# A minibinder against methylated-DNA--protein-cysteine methyltransferase

The starting design is a 68-residue minibinder with four helices. Each helix, along with the loop after the first, meets the target, the DNA repair protein methylated-DNA--protein-cysteine methyltransferase.

Target sequence: MNTYFSEMKSSLGNITLQANEQGLLGIWFETCTTKPLNLGQYDPSHPILSRAVNELNEYFSGLRTQFDLPLAATGTEFQHQVWRALVAIPYGETWTYQDLANEIGNPNAVRAVGLANGKNPLSIVVPCHRVIGKNGKLTGYAGGVERKQALLTLEAETLMKNVQ

Starting design: SEEEELERFLDQYPELNAFEVVEAGRKVMPAEELQEVVRKFDAYAEAGSQGGFNVILAYILYKIRAAQ

Here is the predicted structure of the unmutated complex.
């Protein structure tokens, strides 16, 4: 199956998006080591990529709290369990790694859950930035801890604008 | 037992994040070796083997320490 890619600017740096005809394969900040070397054909007009760029722009503007995008990332069954559970974390909320392990029914697998969380290929849309350490510490984000904090701050500030 | 000793070793790193350990290992290990280690991580996680996962984690920590 052919793959296509595009790029977008954001307040947190450039983002690369990759898709096939079934859905998004990846969303990566510039410094992510999980971004593949072969991205396929540059095609910013591809319908899936164009829609994803639009929804991400709305997210960064504080106008979108949920995504409606087809996802087609590959991974092991354990990884898919973790990534599916991540989507359930509400906008502006956080879970611990233990909460995530509990959610997938595997409470003893906290370290393995941490690895799967960090290997998430779909930044923001699959919200691995919403998972934090037991003491509230930010760890294990492919885009860097500073970006993880910035995303959490954006979400918190968006929710606070609706106070009153 | 070996499992208990390994867990005590890992308890010295209470804020340990396995993704960060892999990323640090990437800087000090040959790419082919890291690929194999990550494949074993994925296999142990899929099998539900916390003990096997922790052995691999400790191995990478050892390699990081040896490179300093």
């Amino acid at each position: 199956m052919n793959t296509y890619f595009s790029e977008m600017k954001s307040s947190l740096g450039n983002i690369t998006l990759q898709a096939n005809e079934q859905g998004l394969l990846g969303i990566w900040f510039e410094t992510c080591t999980t971004k593949p070397l072969n991205l396929g054909q540059y095609d910013p007009s591809h319908p899936i990529l164009s829609r994803a760029v639009n929804e991400l722009n709305e997210y960064f503007s504080g106008l979108r709290t949920q995504f409606d995008l087809p996802l087609a990332a590959t991974g092991t069954e354990f990884q898919h369990q973790v990534w599916r559970a991540l989507v359930a974390i509400p906008y502006g909320e956080t879970w611990t790694y233990q909460d995530l392990a509990n959610e997938i029914g595997n409470p003893n697998a906290v370290r393995a859950v941490g690895l799967a969380n960090g290997k998430n290929p779909l930044s923001i849309v699959v919200p691995c930035h919403r998972v934090i350490g037991k003491n509230g510490k930010l760890t294990g984000y492919a885009g860097g801890v500073e970006r993880k904090q910035a995303l959490l701050t954006l979400e918190a500030e968006t929710l606070m604008k609706n106070v009153q | 037992s070996e499992e208990e000793e390994l867990e005590r070793f890992l308890d010295q790193y209470p804020e340990l994040n396995a993704f960060e350990v892999v990323e640090a290992g990437r800087k000090v290990m040959p790419a082919e070796e890291l690929q194999e280690v990550v494949r074993k991580f994925d296999a142990y996680a899929e099998a539900g083997s916390q003990g096997g996962f922790n052995v691999i984690l400790a191995y990478i920590l050892y390699k990081i320490r040896a490179a300093q």

The binder's A18, F19, F41 and F53 gather around target L115, while its helices 1 and 4 meet target R111. Helix 3 reaches target E77 and F78, and the binder stretch from E15 to E20 follows the target loop that runs through N135 and G140.

Every structure and outcome here comes from computation, with nothing measured at the bench. Each step makes one or two substitutions in the parent, the best design up to that point.

## Helices 3 and 4

If the binder is given L57P, it will likely bind the target far worse. In the parent, L57 sits in helix 4 and only grazes target R111, and the variant cannot be placed reliably on the target. So faint a contact hardly explains the loss. More probably proline, which lacks a backbone NH, disrupts the helix carrying binder F53 and N54. The parent stays.

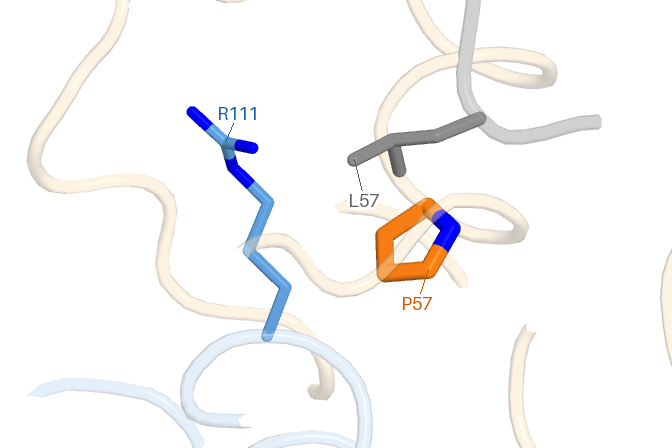
L57P laid onto the parent's pose near target R111, with the old side chain in gray, the new one in orange and the target residue in blue. In every panel, a dashed line is a polar contact in that particular model; the description keeps to bonds found in a majority of the models.

In the computational screen, E46T with N54E is predicted to weaken binding greatly. Binder E46 in helix 3 rests against target E77 and hydrogen-bonds to the backbone of E77 and F78, while N54 in helix 4 hydrogen-bonds to target R111. The variant has no dependable bound structure. Threonine may be a poor stand-in for a carboxylate, but the step cannot separate the two substitutions, and both are dropped.

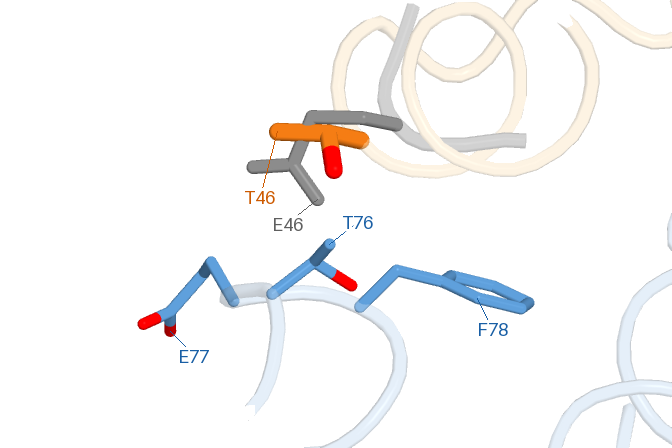
E46T beside target T76, E77 and F78.

For F41H with F53R, the computed consequence for complex formation is a large loss. The parent's F41 in helix 3 touches target L115, and F53 in helix 4 lies across target R111, A112 and L115. No convincing arrangement emerges for the variant. Polar side chains presumably suit this nonpolar patch badly, and arginine would add positive charge beside target R111, though either substitution could be responsible. Neither is kept.

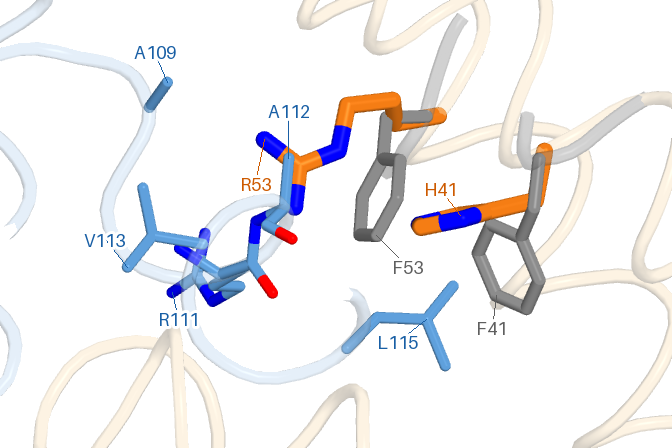
F53R and F41H laid onto the parent's pose, with target A109, R111, A112, V113 and L115.

The E46D substitution leaves predicted affinity about where it was. Aspartate keeps the hydrogen bonds to the backbone of target E77 and F78 but no longer rests against E77, and binder D42 picks up target T76. The backbone at the start of a helix generally welcomes a carboxylate, which may be why either acid serves here. The parent retains E46.

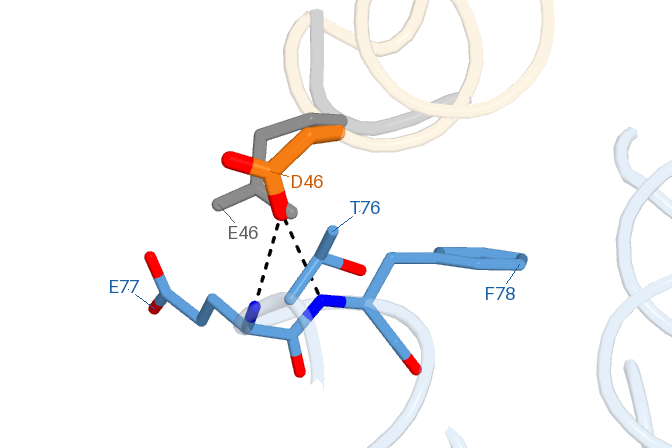
E46D with target T76, E77 and F78.

Modelled binding with Q50Y roughly holds. Glutamine at this helix 4 position touches target N108, and the tyrosine extends that contact to A109 and A112. There seems to be room for a ring, but covering more surface brings no evident advantage, so Q50 remains.

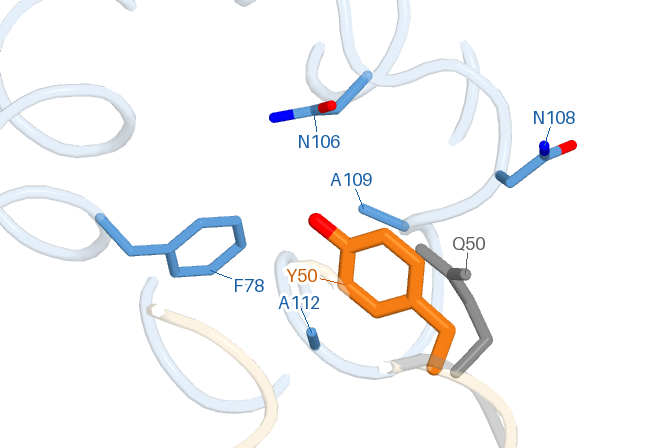
Q50Y among target F78, N106, N108, A109 and A112.

## Helix 2 and the loop leading into it

The variant carrying F19S and L57G is expected to bind far less avidly than the parent. Binder F19 in helix 2 nestles among target L115, G118, K119, G140 and A142, whereas L57 only brushes target R111. The variant's position on the target is uncertain. Serine could not fill the ring's space, and glycine may loosen helix 4, so the loss cannot be assigned to one of them. The parent is unchanged.

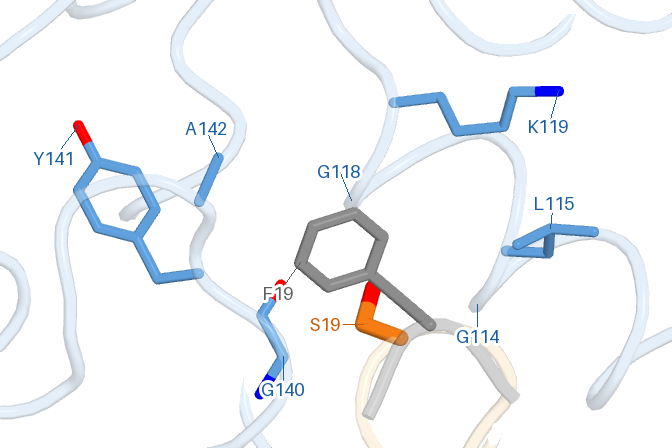
F19S laid onto the parent's pose, with target G114, L115, G118, K119, G140, Y141 and A142.

Given N17Q and E23Y, the binder is predicted to hold the target far more weakly. The parent's loop residue N17 hydrogen-bonds to target Y97 and T139, and E23 in helix 2 both touches and hydrogen-bonds to target T33. With no trustworthy complex for the variant, the cause is open: glutamine may overshoot its partners, or tyrosine may crowd T33. Both are set aside.

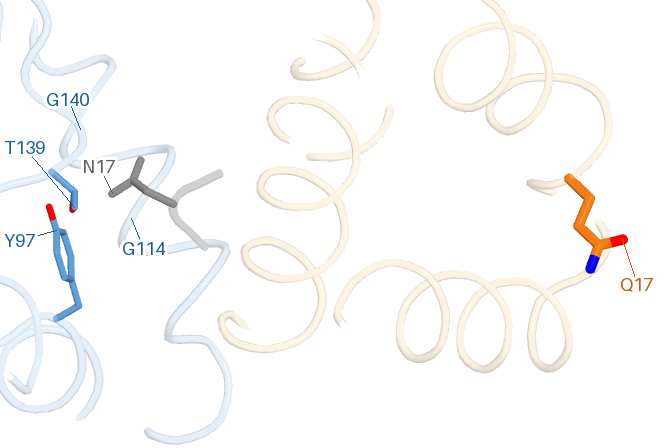
N17Q laid onto the parent's pose, with target Y97, G114, T139 and G140.

The screen predicts that E15Y weakens binding sharply. Glutamate at this loop position hydrogen-bonds to target N135 and lies against K137. Tyrosine merely touches N135, while binder N17 gains a contact with target G114. The likely cost is the hydrogen bond, together with a negative charge that complemented the target's lysine. E15 stays.

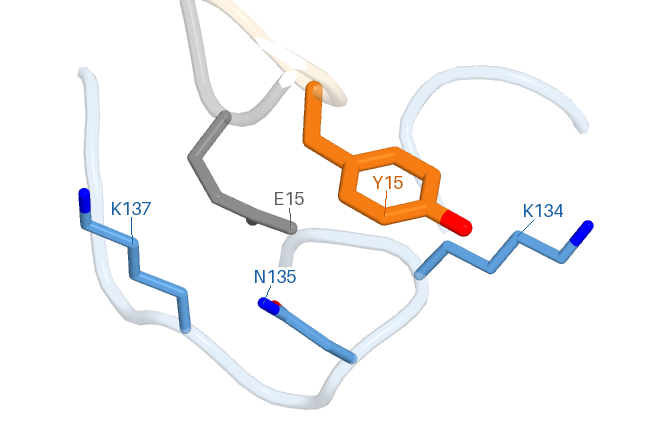
E15Y near target K134, N135 and K137.

For E20D with Y62R, the computed effect on complex formation is a gain. In helix 2, E20 leans on target T139 and G140 and hydrogen-bonds to the G140 backbone. D20 keeps just the hydrogen bond, and binder N17 now touches G140. Position 62 in helix 4 has no lasting target contact as either residue. The shorter acid may let the target loop sit closer, or arginine may act indirectly through charge or folding. Neither can be credited alone, and both enter the new parent.

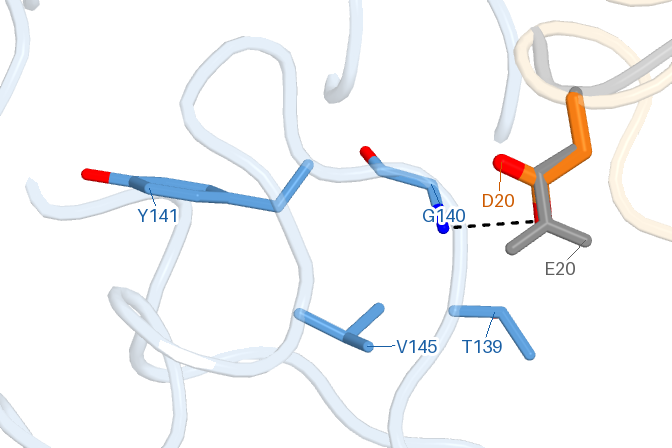
E20D with target T139, G140, Y141 and V145.

## Helix 1, behind the contact surface

The L6A substitution boosts predicted affinity for the target. Neither leucine nor alanine at this helix 1 position touches the target consistently, so direct contacts do not explain the result. Elsewhere, binder D42 comes against target T76 and binder L57 settles onto target R111, which suggests a small adjustment of the helices. L6A is carried forward.

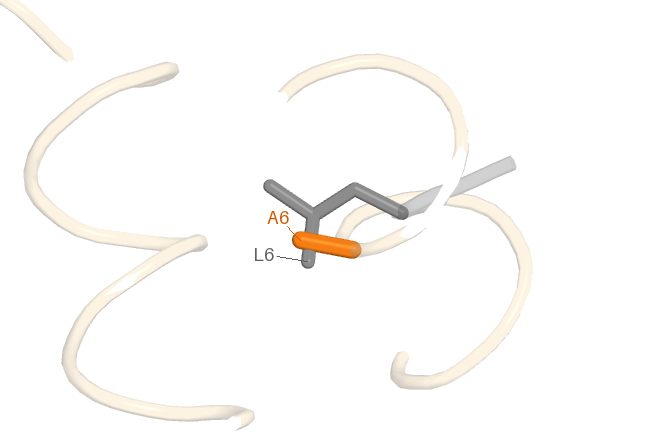
L6A, with no target residue close enough to be drawn.

## Around target L115 and the neighbouring loops

Predicted binding with A18S and A45L stays about level. In helix 2, serine preserves alanine's contact with target L115 and adds a hydrogen bond to the R111 backbone. In helix 3, leucine still meets target F78 and also reaches A112, and binder V22 joins in at target L115. However, binder D42 loses its salt bridge to target K119, and binder E46 loses its packing against E77 and its bond to the F78 backbone. The gains and losses plausibly cancel, and neither substitution is adopted.

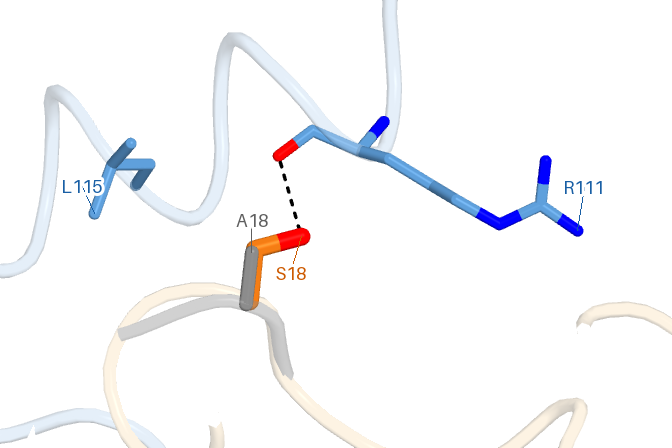
A18S beside target R111 and L115.

The R26S variant is expected to bind about as avidly as the parent. In this parent, R26 in helix 2 only skims target T33, and serine makes no regular contact. Binder V22 again gains target L115, and the salt bridge from binder D42 to target K119 again lapses. The arginine appears to contribute little, but with no advantage from serine it stays.

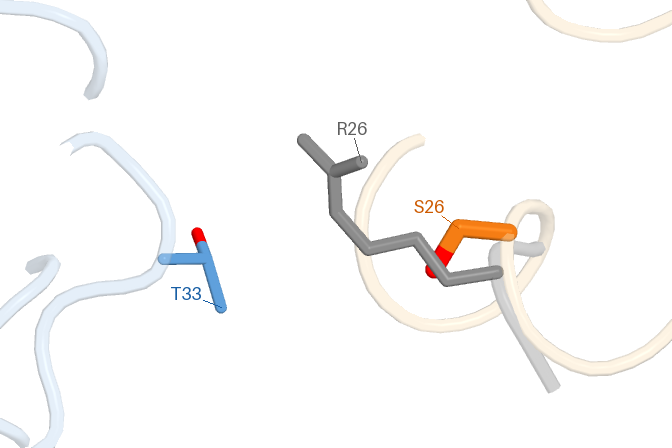
R26S near target T33.

If the binder is given F19V, it is predicted to bind much worse. Valine still touches target L115, G118 and G140 but loses the ring's contacts with K119 and A142, and binder N17 no longer rests against target T139. This step isolates position 19 and suggests that a short, branched side chain cannot span the space between the target's helix and loop. F19 is retained.

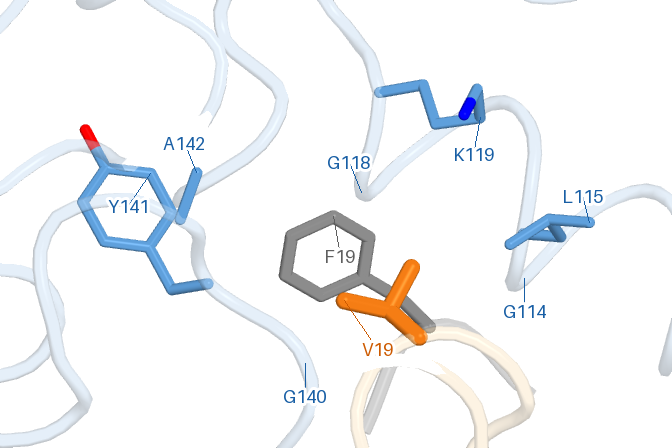
F19V among target G114, L115, G118, K119, G140, Y141 and A142.

In the screen, F19L with E46Q is predicted to weaken binding severely. The parent's F19 reaches from target L115 to A142, and its E46 bonds to the backbone of target E77 and F78. The variant finds no reliable placement. Leucine lacks the flat ring and glutamine lacks the charge, and either deficit would fit the earlier steps. Both are discarded.

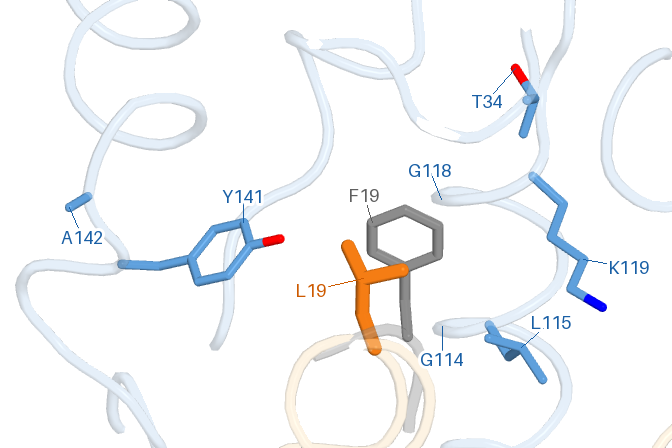
F19L with target T34, G114, L115, G118, K119, Y141 and A142.

For A18G, the modelled consequence for the complex is a large loss. Alanine's methyl group sits against target L115, which glycine scarcely reaches. Glycine may also make the start of helix 2 more flexible. Both explanations fit the tolerance of serine alongside A45L, since serine keeps a side-chain carbon there. A18 stays.

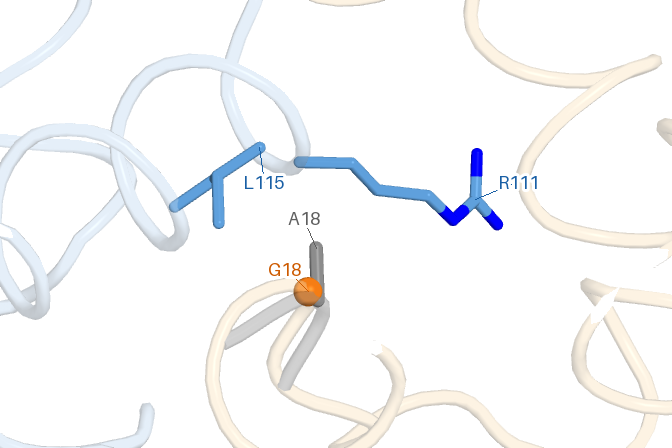
A18G beside target R111 and L115.

Together, D20T and Q50S badly compromise predicted affinity. Threonine loses aspartate's hydrogen bond to the target G140 backbone and hardly meets that residue, while serine keeps glutamine's contact with target N108 but gives up A109. Binder N17 loses its hydrogen bond to target T139, and binder D42 its salt bridge to K119. New contacts, from binder V22 to target L115 and from binder E46 to T76 and F78, do not compensate. A disturbed hydrogen-bond network along the target loop is a plausible cause, though D20T is not tested alone. The parent stands.

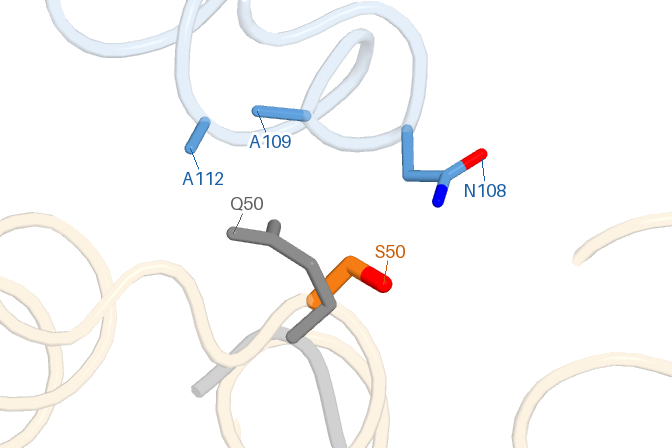
Q50S with target N108, A109 and A112.

Computed binding with F41L improves. Both side chains reach target L115 from helix 3, and the only other change is that binder D42 leaves target T76, so the contacts offer no clear explanation. Leucine may fit more easily among its neighbours while staying nonpolar, unlike the histidine tried with F53R. F41L joins the parent.

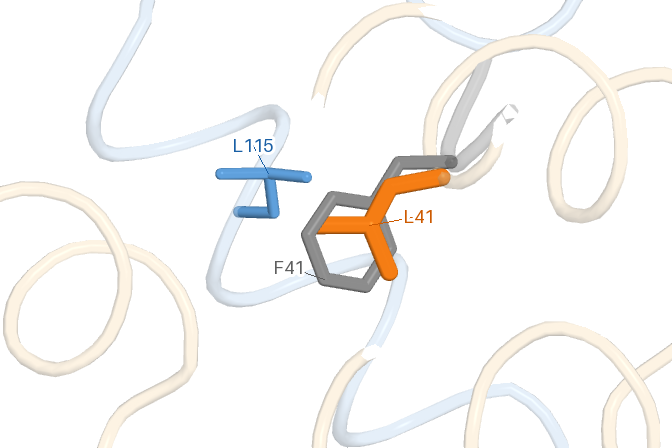
F41L beside target L115.

The F19Y variant is expected to bind much as the parent does. Tyrosine meets the same target residues as phenylalanine: L115, G118, K119, G140 and A142. The shared aromatic ring appears to be what matters, and the hydroxyl is accommodated without forming a new hydrogen bond to the target. The parent keeps F19.

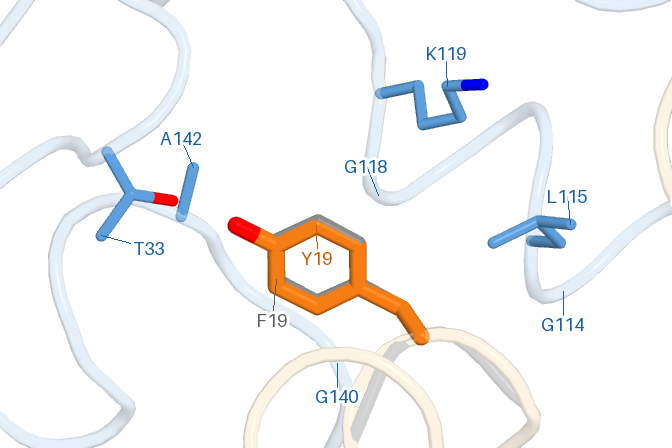
F19Y among target T33, G114, L115, G118, K119, G140 and A142.

## The whole interface

The best design of the series carries L6A, E20D, F41L and Y62R. It is predicted to bind far better than the start, and its interface is modelled with confidence.

Final design: SEEEEAERFLDQYPELNAFDVVEAGRKVMPAEELQEVVRKLDAYAEAGSQGGFNVILAYILRKIRAAQ

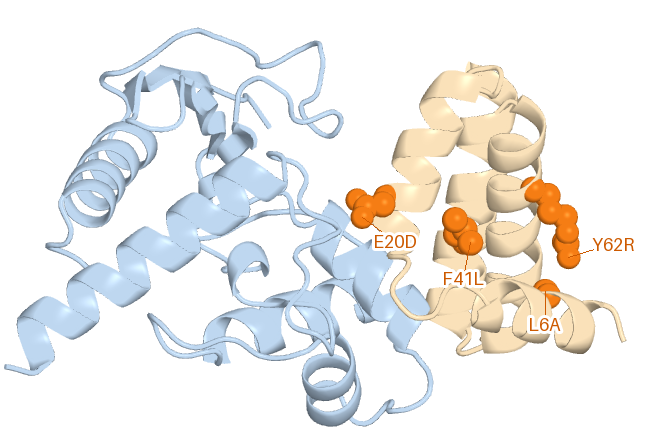
The whole final complex, with the target in pale blue, the binder in pale orange and the side chains that differ from the start as orange spheres.

The predictions favor a closely fitted nonpolar cluster around target L115. On the binder, that means an aromatic ring at 19, either phenylalanine or tyrosine, a small side chain such as alanine at 18, and leucine in preference to phenylalanine at 41. Binder F53 completes the cluster, although it is never varied alone. Next to it, target R111 is held by packing from binder L10, F53 and L57, a hydrogen bond from N54, and a salt bridge from D11, where the start used E7.

Around this centre, the predictions favor polar binder side chains that meet the target's loops and exposed backbone. These include glutamate at 15 for target N135 and either acid at 46 for target E77 and F78. On the weaker evidence of paired substitutions, they also include asparagine at 17 for target Y97 and T139, aspartate at 20 for target G140, and glutamate at 23 for target T33. Binder positions 26 and 50 each tolerate the single substitution tried, and alanine at 6 shows that a position off the interface can help.

The predictions argue against valine at 19, glycine at 18, tyrosine at 15 and proline at 57, and, less directly, against polar replacements for the large side chains around target L115. Extra contacts alone do not reliably raise predicted affinity, so the favored designs keep the nonpolar cluster, its surrounding hydrogen bonds and the supporting helices intact.